Interviewer: An exposed methionine, with acidic residues close by, marks this site on a DUF2750 domain-containing protein from Bacteroidales.

The target sequence is: MNRQEFIDRIIEIAESQGFSVSTEINGDDVEFTFSQYTDFGQDFCFWATMQNYDIYTLIEEVDNYYEGYDPDEEAMLWVGPDGHGKNGAPYRLTDVVKDMEQCEQMIKNLSDALSEANNKEILWEQPNS

The starting minibinder, 81 residues long, is: QTLEEALDDLRRRVQRAQAEKAAAGGDAELSPSALINIFWGLREAAKQAKTEEEKERILQILGQLGSPDAVDYARYYFNRR

Predicted complex (target, then binder):
């Protein structure tokens, strides 16, 4: 599997979980930007970098983002210092938190899908340069 | 911070929100700033509350707002923790 085929495989996995994906290749590193709309219409987006075409670095970064994600704190960031969401939606606090829990689940789905694909293929072949 | 300190802090945040609501005519929705202040106080008190009786004390304080949103959120928070 060459480097582009490896990237394309990762994109396919993320797309199977509902993400849109863009990439920026920077030498031996690939920055993936994952985005997906929530049911409430938030354009949820995050990025993670695969270093040296090592899939475990990508999986670790997504796992760490999931482990550090707190929907209650994200809801407070959403309402901002003036107490309204960035788009001015007058959500109930419980609904904002549920929206952020959907984002949390999206991250977990990606983490699980990448890990499952890696395990089922025994090992990802390291692409030749 | 102890549970009693966190409950006292939450009461002060609720009292401030009640005063703001009364000044706006009593039927006004809580301002976003008031909701955020209550949320931070609620979160701190909820970290300290271990028993159902302790959680009920939080709900009673929030109930004084007359805002079901705050009580609904607190119940949702407790059901996930």
């Amino acid at each position: 599997m060459n480097r582009q085929e490896f990237i394309d495989r990762i994109i396919e996995i993320a797309e199977s979980q509902g993400f849109s994906v863009s990439t920026e290749i920077n030498g031996d590193d690939v920055e993936f930007t994952f985005s997906q709309y929530t049911d409430f219409g938030q354009d949820f987006c995050f990025w993670a970098t695969m270093q040296n075409y090592d899939i475990y670095t990508l999986i670790e970064e997504v796992d760490n983002y999931y482990e550090g994600y707190d929907p209650d704190e994200e809801a407070m960031l959403w309402v901002g210092p003036d107490g309204h969401g960035k788009n001015g939606a007058p959500y109930r606090l419980t609904d904002v938190v549920k929206d952020m829990e959907q984002c949390e689940q999206m991250i977990k789905n990606l983490s699980d899908a990448l890990s499952e694909a890696n395990n089922k293929e025994i090992l990802w072949e390291q692409p030749n340069s | 911070q102890t549970l009693e300190e966190a409950l006292d802090d939450l009461r002060r945040r609720v009292q401030r929100a009640q005063a703001e609501k009364a000044a706006a005519g009593g039927d006004a929705e809580l301002s976003p700033s008031a909701l955020i202040n209550i949320f931070w106080g609620l979160r701190e008190a909820a970290k300290q509350a271990k028993t159902e009786e302790e959680k009920e004390r939080i709900l009673q304080i929030l109930g004084q707002l007359g805002s079901p949103d705050a009580v609904d959120y607190a119940r949702y928070y407790f059901n996930r923790r």

How do they meet?

Designer: The structures here are computed, so every effect on binding is a prediction rather than a measurement. Binder helix 2 lies over that methionine, target M76. Binder helix 4 runs along the target from R92 to E101 and also reaches target D72.

Interviewer: What happens with binder mutations F39->N and R43->I in helix 2, plus Y73->V in helix 4?

Designer: Predicted affinity decreases sharply, so the starting design remains the baseline. There, F39 rests on target D72 and M76, R43 pairs with target D70 and E73, and Y73 hydrogen-bonds to target D72 while covering L93 and V97. The variant has no reliable placement. Losing aromatic bulk and charge pairing may explain this, but no single mutation can be blamed.

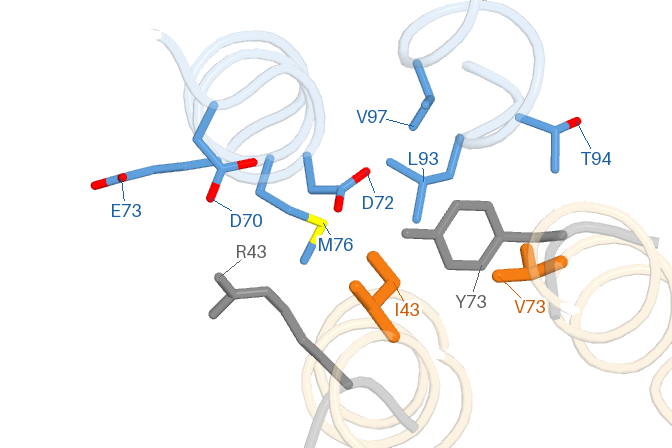
Y73->V and R43->I near target D70, D72, E73 and L93, with old side chains gray, new ones orange and target residues blue. Only one of the repeated predictions is pictured each time, with dashes for its possible hydrogen bonds; the description keeps to bonds found in a majority of the models.

Interviewer: And S33->K, W40->F and Y73->H?

Designer: The calculation strongly disfavors this variant. In the baseline, S33 has no steady partner and W40 leans on target M76. Histidine may be too short and polar to replace Y73, but the model cannot settle on a binding position, so the new contacts are unknown.

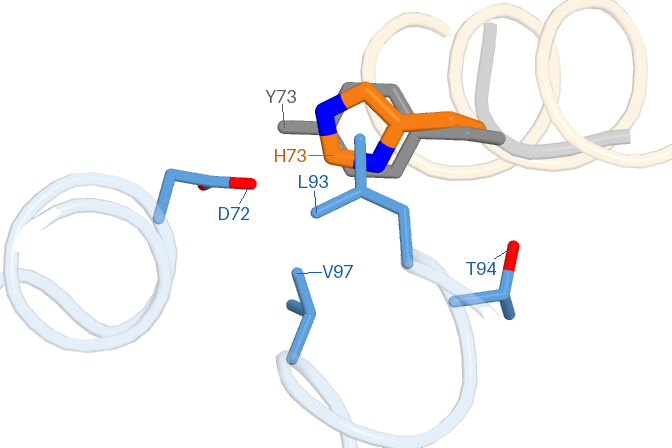
Y73->H, with the variant laid onto the earlier pose, beside target D72, L93, T94 and V97.

Interviewer: What about I36->H alone, in helix 2?

Designer: Predicted affinity increases, and this becomes the baseline. Isoleucine sits against target M76, V79 and G80. Histidine hydrogen-bonds to the backbone of M76 and G80 and lies against G80 and P81. The target helix gives way to a loop here, and its exposed backbone probably suits a polar ring.

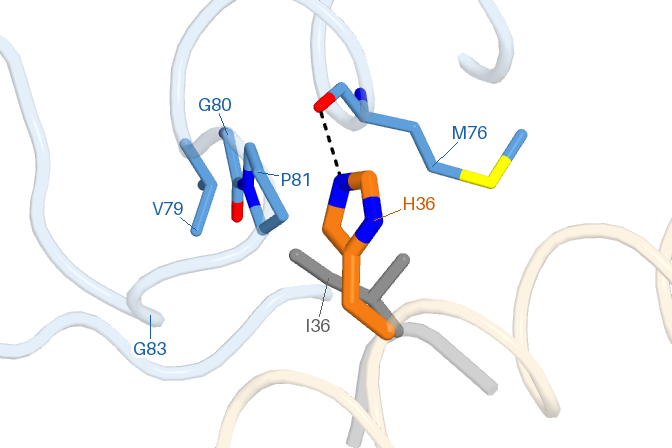
I36->H beside target M76, V79, G80 and P81.

Interviewer: How do P32->R, W40->E and V71->L fare?

Designer: By the model, the variant is less likely to bind and is dropped. At position 32 in helix 2, proline's contact with target D82 gives way to hydrogen bonds with the backbone of V79 and G83. However, E40 only grazes target M76, where tryptophan covers E73, M76 and L77. Position 71 stays off the interface. Binder D69 gains a backbone bond to target L93 but loses its salt bridge to R92, and binder H36 leaves target P81. The losses may outweigh the gains.

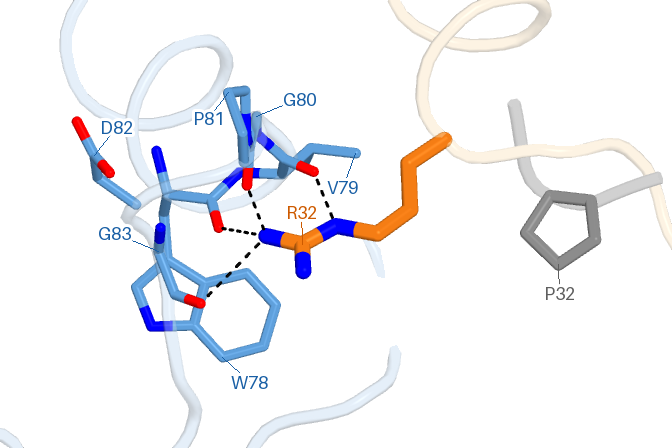
P32->R near target V79, D82 and G83.

Interviewer: What of R43->H, D72->T and Y73->V on the binder?

Designer: They are heavily disfavored by the calculation, and no dependable complex emerges. The mutations remove the charges that pair binder R43 with target D70 and binder D72 with target R92. This is another steep fall involving Y73, which suggests that the tyrosine matters without isolating it.

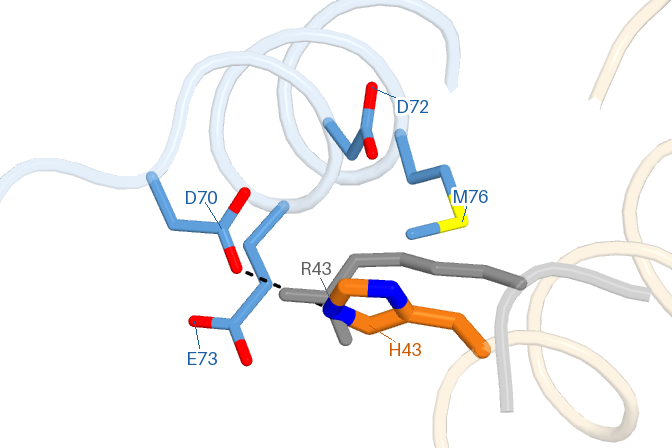
R43->H near target D70, D72, E73 and M76.

Interviewer: Suppose the mutations are R43->L, Y77->E and R81->K.

Designer: Predicted affinity decreases, and the baseline holds. L43 still touches target D72 but cannot pair with D70, and K81 at the binder's tail loses arginine's salt bridge to target D72. In helix 4, E77 puts a negative charge beside that same aspartate, where tyrosine offers a ring, so repulsion plausibly contributes.

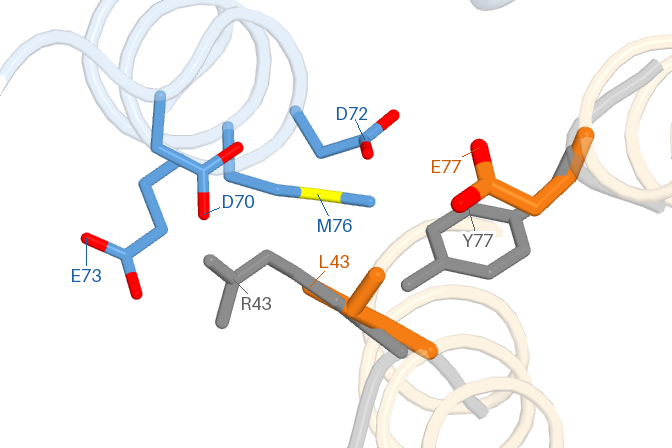
R43->L and Y77->E near target D70, D72 and M76.

Interviewer: And S33->D, H36->I and R43->M, all in helix 2?

Designer: That set is disfavored by the calculation. D33 loses serine's backbone hydrogen bond with target P81. I36 touches target V79 and G80 without histidine's hydrogen bonds, and M43 meets target D72 without the bridge to D70. Each gives up a polar link, so the cost may be shared.

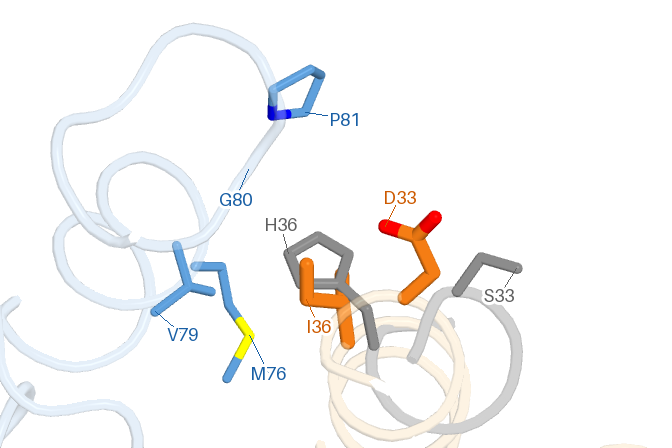
H36->I and S33->D beside target M76, V79, G80 and P81.

Interviewer: What does Y76->W do by itself, in helix 4?

Designer: The model makes binding far less likely. Y76 lies against target T94, V97 and K98 and hydrogen-bonds to E101. Tryptophan yields no trustworthy placement, perhaps because it is bulkier and lacks the hydroxyl. Here the effect belongs to one mutation.

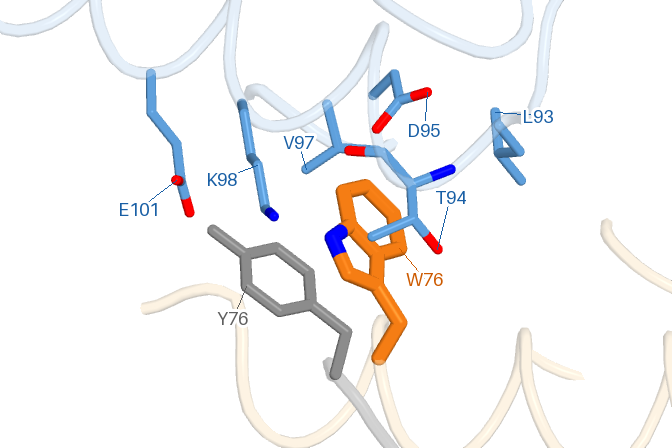
Y76->W, with the variant laid onto the earlier pose, among target T94, V97, K98 and E101.

Interviewer: How about P32->R, H36->I and K50->E?

Designer: There is a decrease in predicted affinity. R32 trades proline's contact with target D82 for one with V79, this time without hydrogen bonds. Binder loop position 50 has no steady partner either way. I36 again forfeits histidine's bonds to the target backbone, a plausible cause.

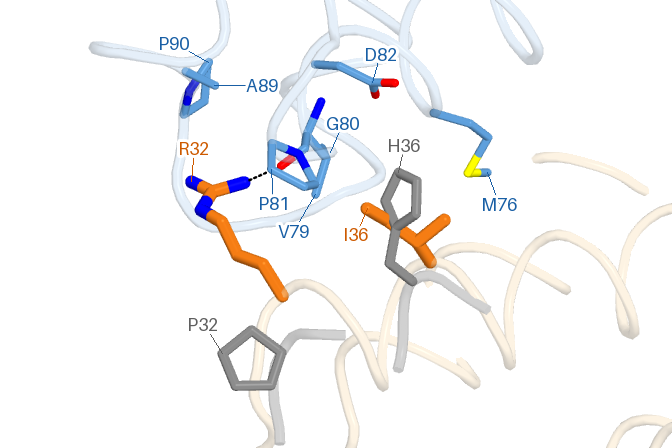
H36->I and P32->R near target M76, V79, G80 and D82.

Interviewer: What comes of S33->A, F39->K and R43->F?

Designer: The calculation disfavors them. In the baseline, S33 bonds to target P81 through its backbone, F39 contacts target M76 and L93, and R43 pairs with target D70. Lysine may suit that greasy patch poorly, but the variant's position is too uncertain for contacts to explain the result.

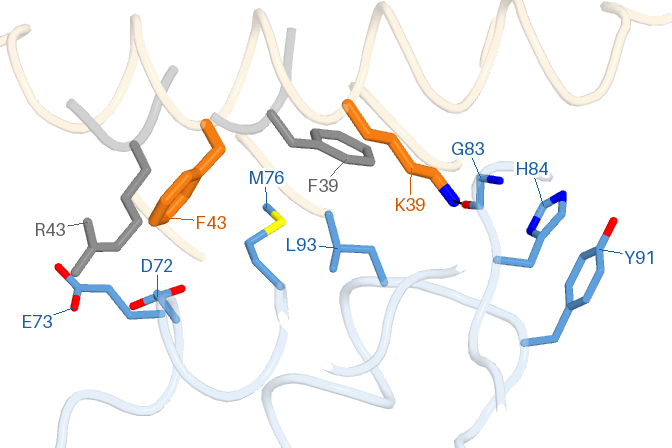
R43->F and F39->K near target D72, E73, M76 and L93.

Interviewer: And P32->R, R43->L and A70->M?

Designer: This variant is favored by the calculation, and all three mutations enter the baseline. R32 leaves target D82 to hydrogen-bond with the backbone of W78 and G80. L43 gives up the bridge to target D70 but stays against D72 and M76. In helix 4, M70 reaches target L93, which alanine does not.

Elsewhere, binder F39 gains target V79, binder K47 pairs with target E73, and binder D69 swaps its bridge to target R92 for a backbone bond to L93. Binder H36 loses its bond to target M76. Since R32 and L43 also occur in disfavored variants, the gain may come from M70 or from the combination.

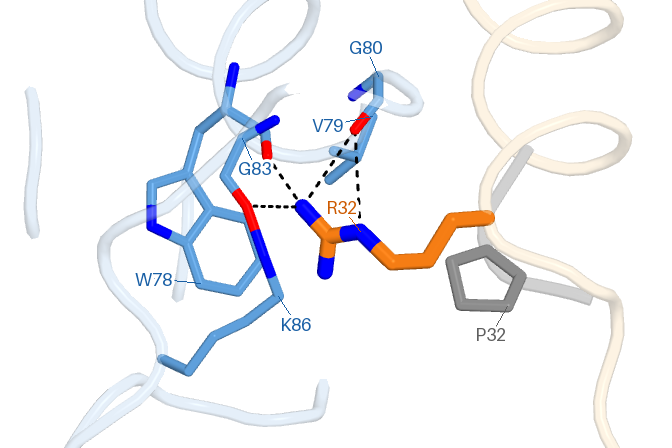
P32->R, with the old binder laid onto the new pose, beside target W78, V79 and G80.

Interviewer: From there, what do F39->M, W40->E and G66->E do?

Designer: Predicted affinity increases, making this the baseline. M39 keeps target A75 and M76 but loses phenylalanine's contact with V79 and L93. Position 40 touches target M76 before and after, and binder loop position 66 has no steady partner. The contacts do not explain the gain. E40 may be easier to accept now because the tryptophan it replaces touches only target M76.

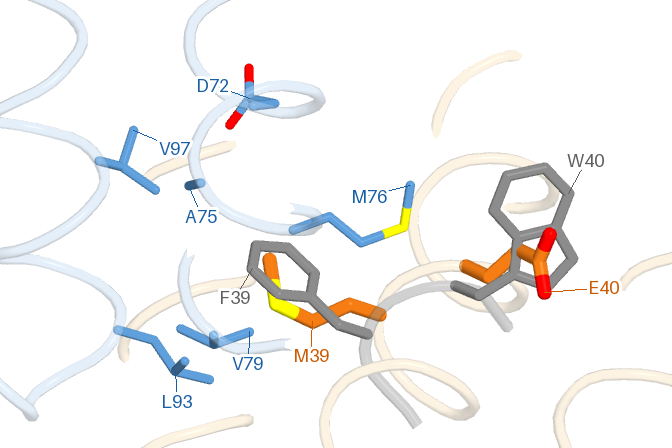
F39->M and W40->E near target A75, M76, V79 and L93.

Interviewer: What about L43->I, D69->H and Y76->M?

Designer: Binding is much less likely, by the model. I43 only brushes target D72 and M76, and H69 keeps target R92 but loses L93 and its backbone bond. Binder M76 still covers target T94, V97 and K98, yet loses E101. A few new contacts from helix 2 apparently cannot offset the looser fit and missing hydrogen bonds.

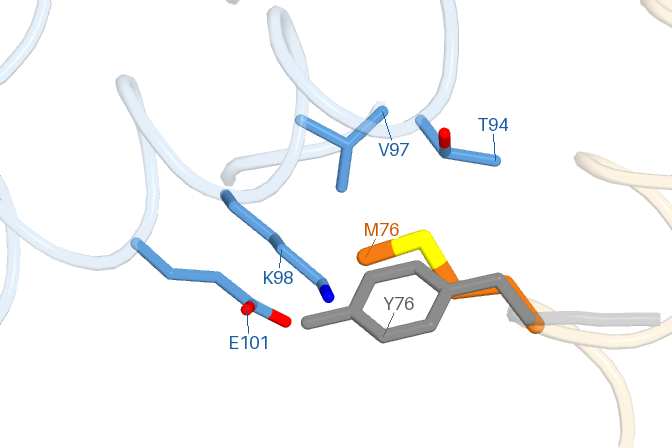
Y76->M among target T94, V97, K98 and E101.

Interviewer: And E40->F, Y77->F and R81->H?

Designer: Predicted affinity is about unchanged, so the baseline stays. F40 still touches target M76, and F77 still touches target D72, suggesting that this tyrosine's hydroxyl is dispensable. H81 replaces salt bridges to target D70 and D72 with a hydrogen bond to the latter. Opposing effects could also be cancelling.

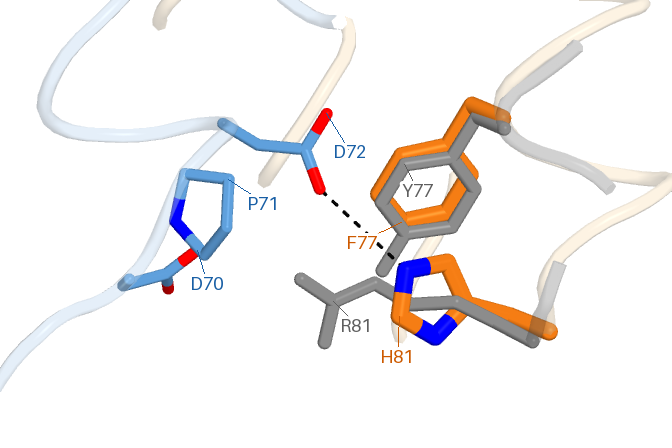
R81->H and Y77->F beside target D70, P71 and D72.

Interviewer: How does E29->P fare, in a binder loop?

Designer: The calculation has no real preference, and the mutation is not kept. Neither residue makes steady contact with the target, which probably explains it.

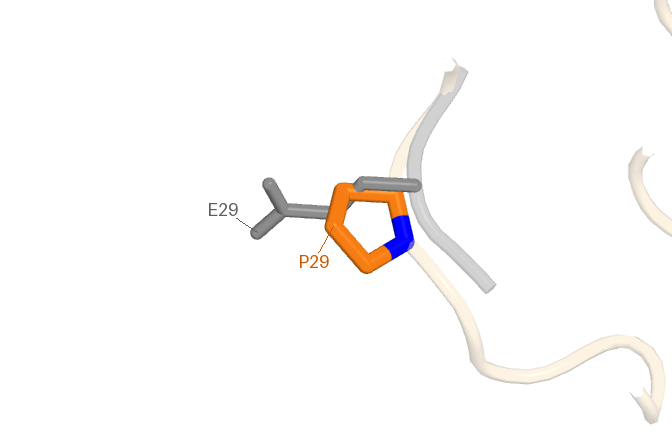
E29->P, with no target residue close enough to draw.

Interviewer: And E52->P, in binder helix 3?

Designer: By the model, it is about as likely to bind, so E52 stays. This position is off the interface before and after. Proline can disrupt a helix, but no binding penalty is predicted here.

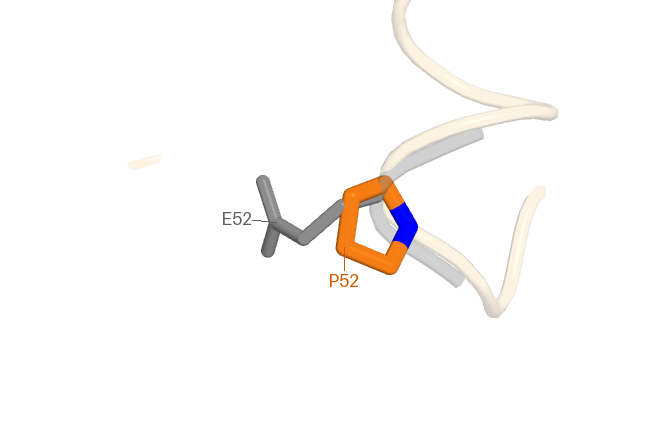
E52->P, with no target residue near enough to appear.

Interviewer: What happens with R32->P, M39->F and Y76->K?

Designer: Predicted affinity decreases steeply. P32 only skims the target, losing arginine's bonds to the backbone of W78, V79 and G80. F39 adds contact with target V79 and L93. K76 keeps only target T94 of tyrosine's partners and sits near the like charge of R92. Lost hydrogen bonds and repulsion probably outweigh the added packing.

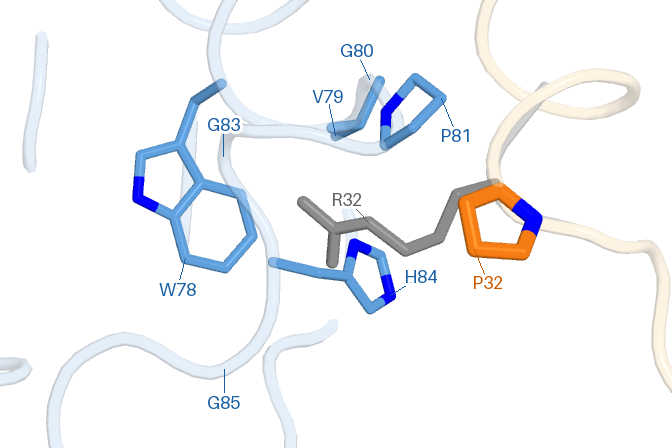
R32->P beside target W78, V79, G80 and P81.

Interviewer: Which design comes out best overall?

Designer: The one carrying P32->R, I36->H, F39->M, W40->E, R43->L, G66->E and A70->M. The calculation strongly favors it over the start, and its interface is predicted with confidence.

Its sequence is: QTLEEALDDLRRRVQRAQAEKAAAGGDAELSRSALHNIMEGLLEAAKQAKTEEEKERILQILGQLESPDMVDYARYYFNRR

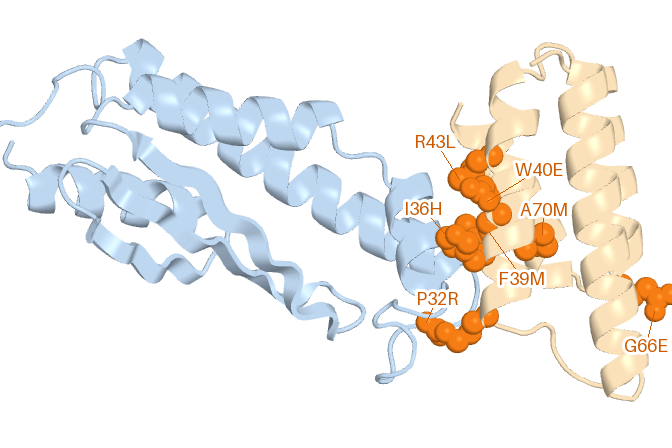
The whole final complex, with the target pale blue, the binder pale orange and side chains that differ from the start as orange spheres.

Interviewer: So what does this target want from a binder?

Designer: On binder helix 2, the predictions favor hydrogen-bonding side chains facing the target backbone from M76 to G80. Histidine at 36 has direct support, while arginine at 32 is favored only in one combination. Nonpolar M39 and L43 cover target M76, and K47 pairs with target E73.

On helix 4, they favor tyrosines that both pack and hydrogen-bond, Y73 to target D72 and Y76 to target E101, with M70 against target L93 and an aromatic ring at 77. Complementary charges complete the interface: binder D72 meets target R92, while binder R80 and R81 between them meet target D70, D72 and E101.

The predictions argue against returning binder position 36 to isoleucine, placing an acid beside target D72, or placing a base beside target R92. Above all, they favor keeping binder Y73 and Y76. Every variant replacing either is strongly disfavored, though only Y76 is ever changed alone.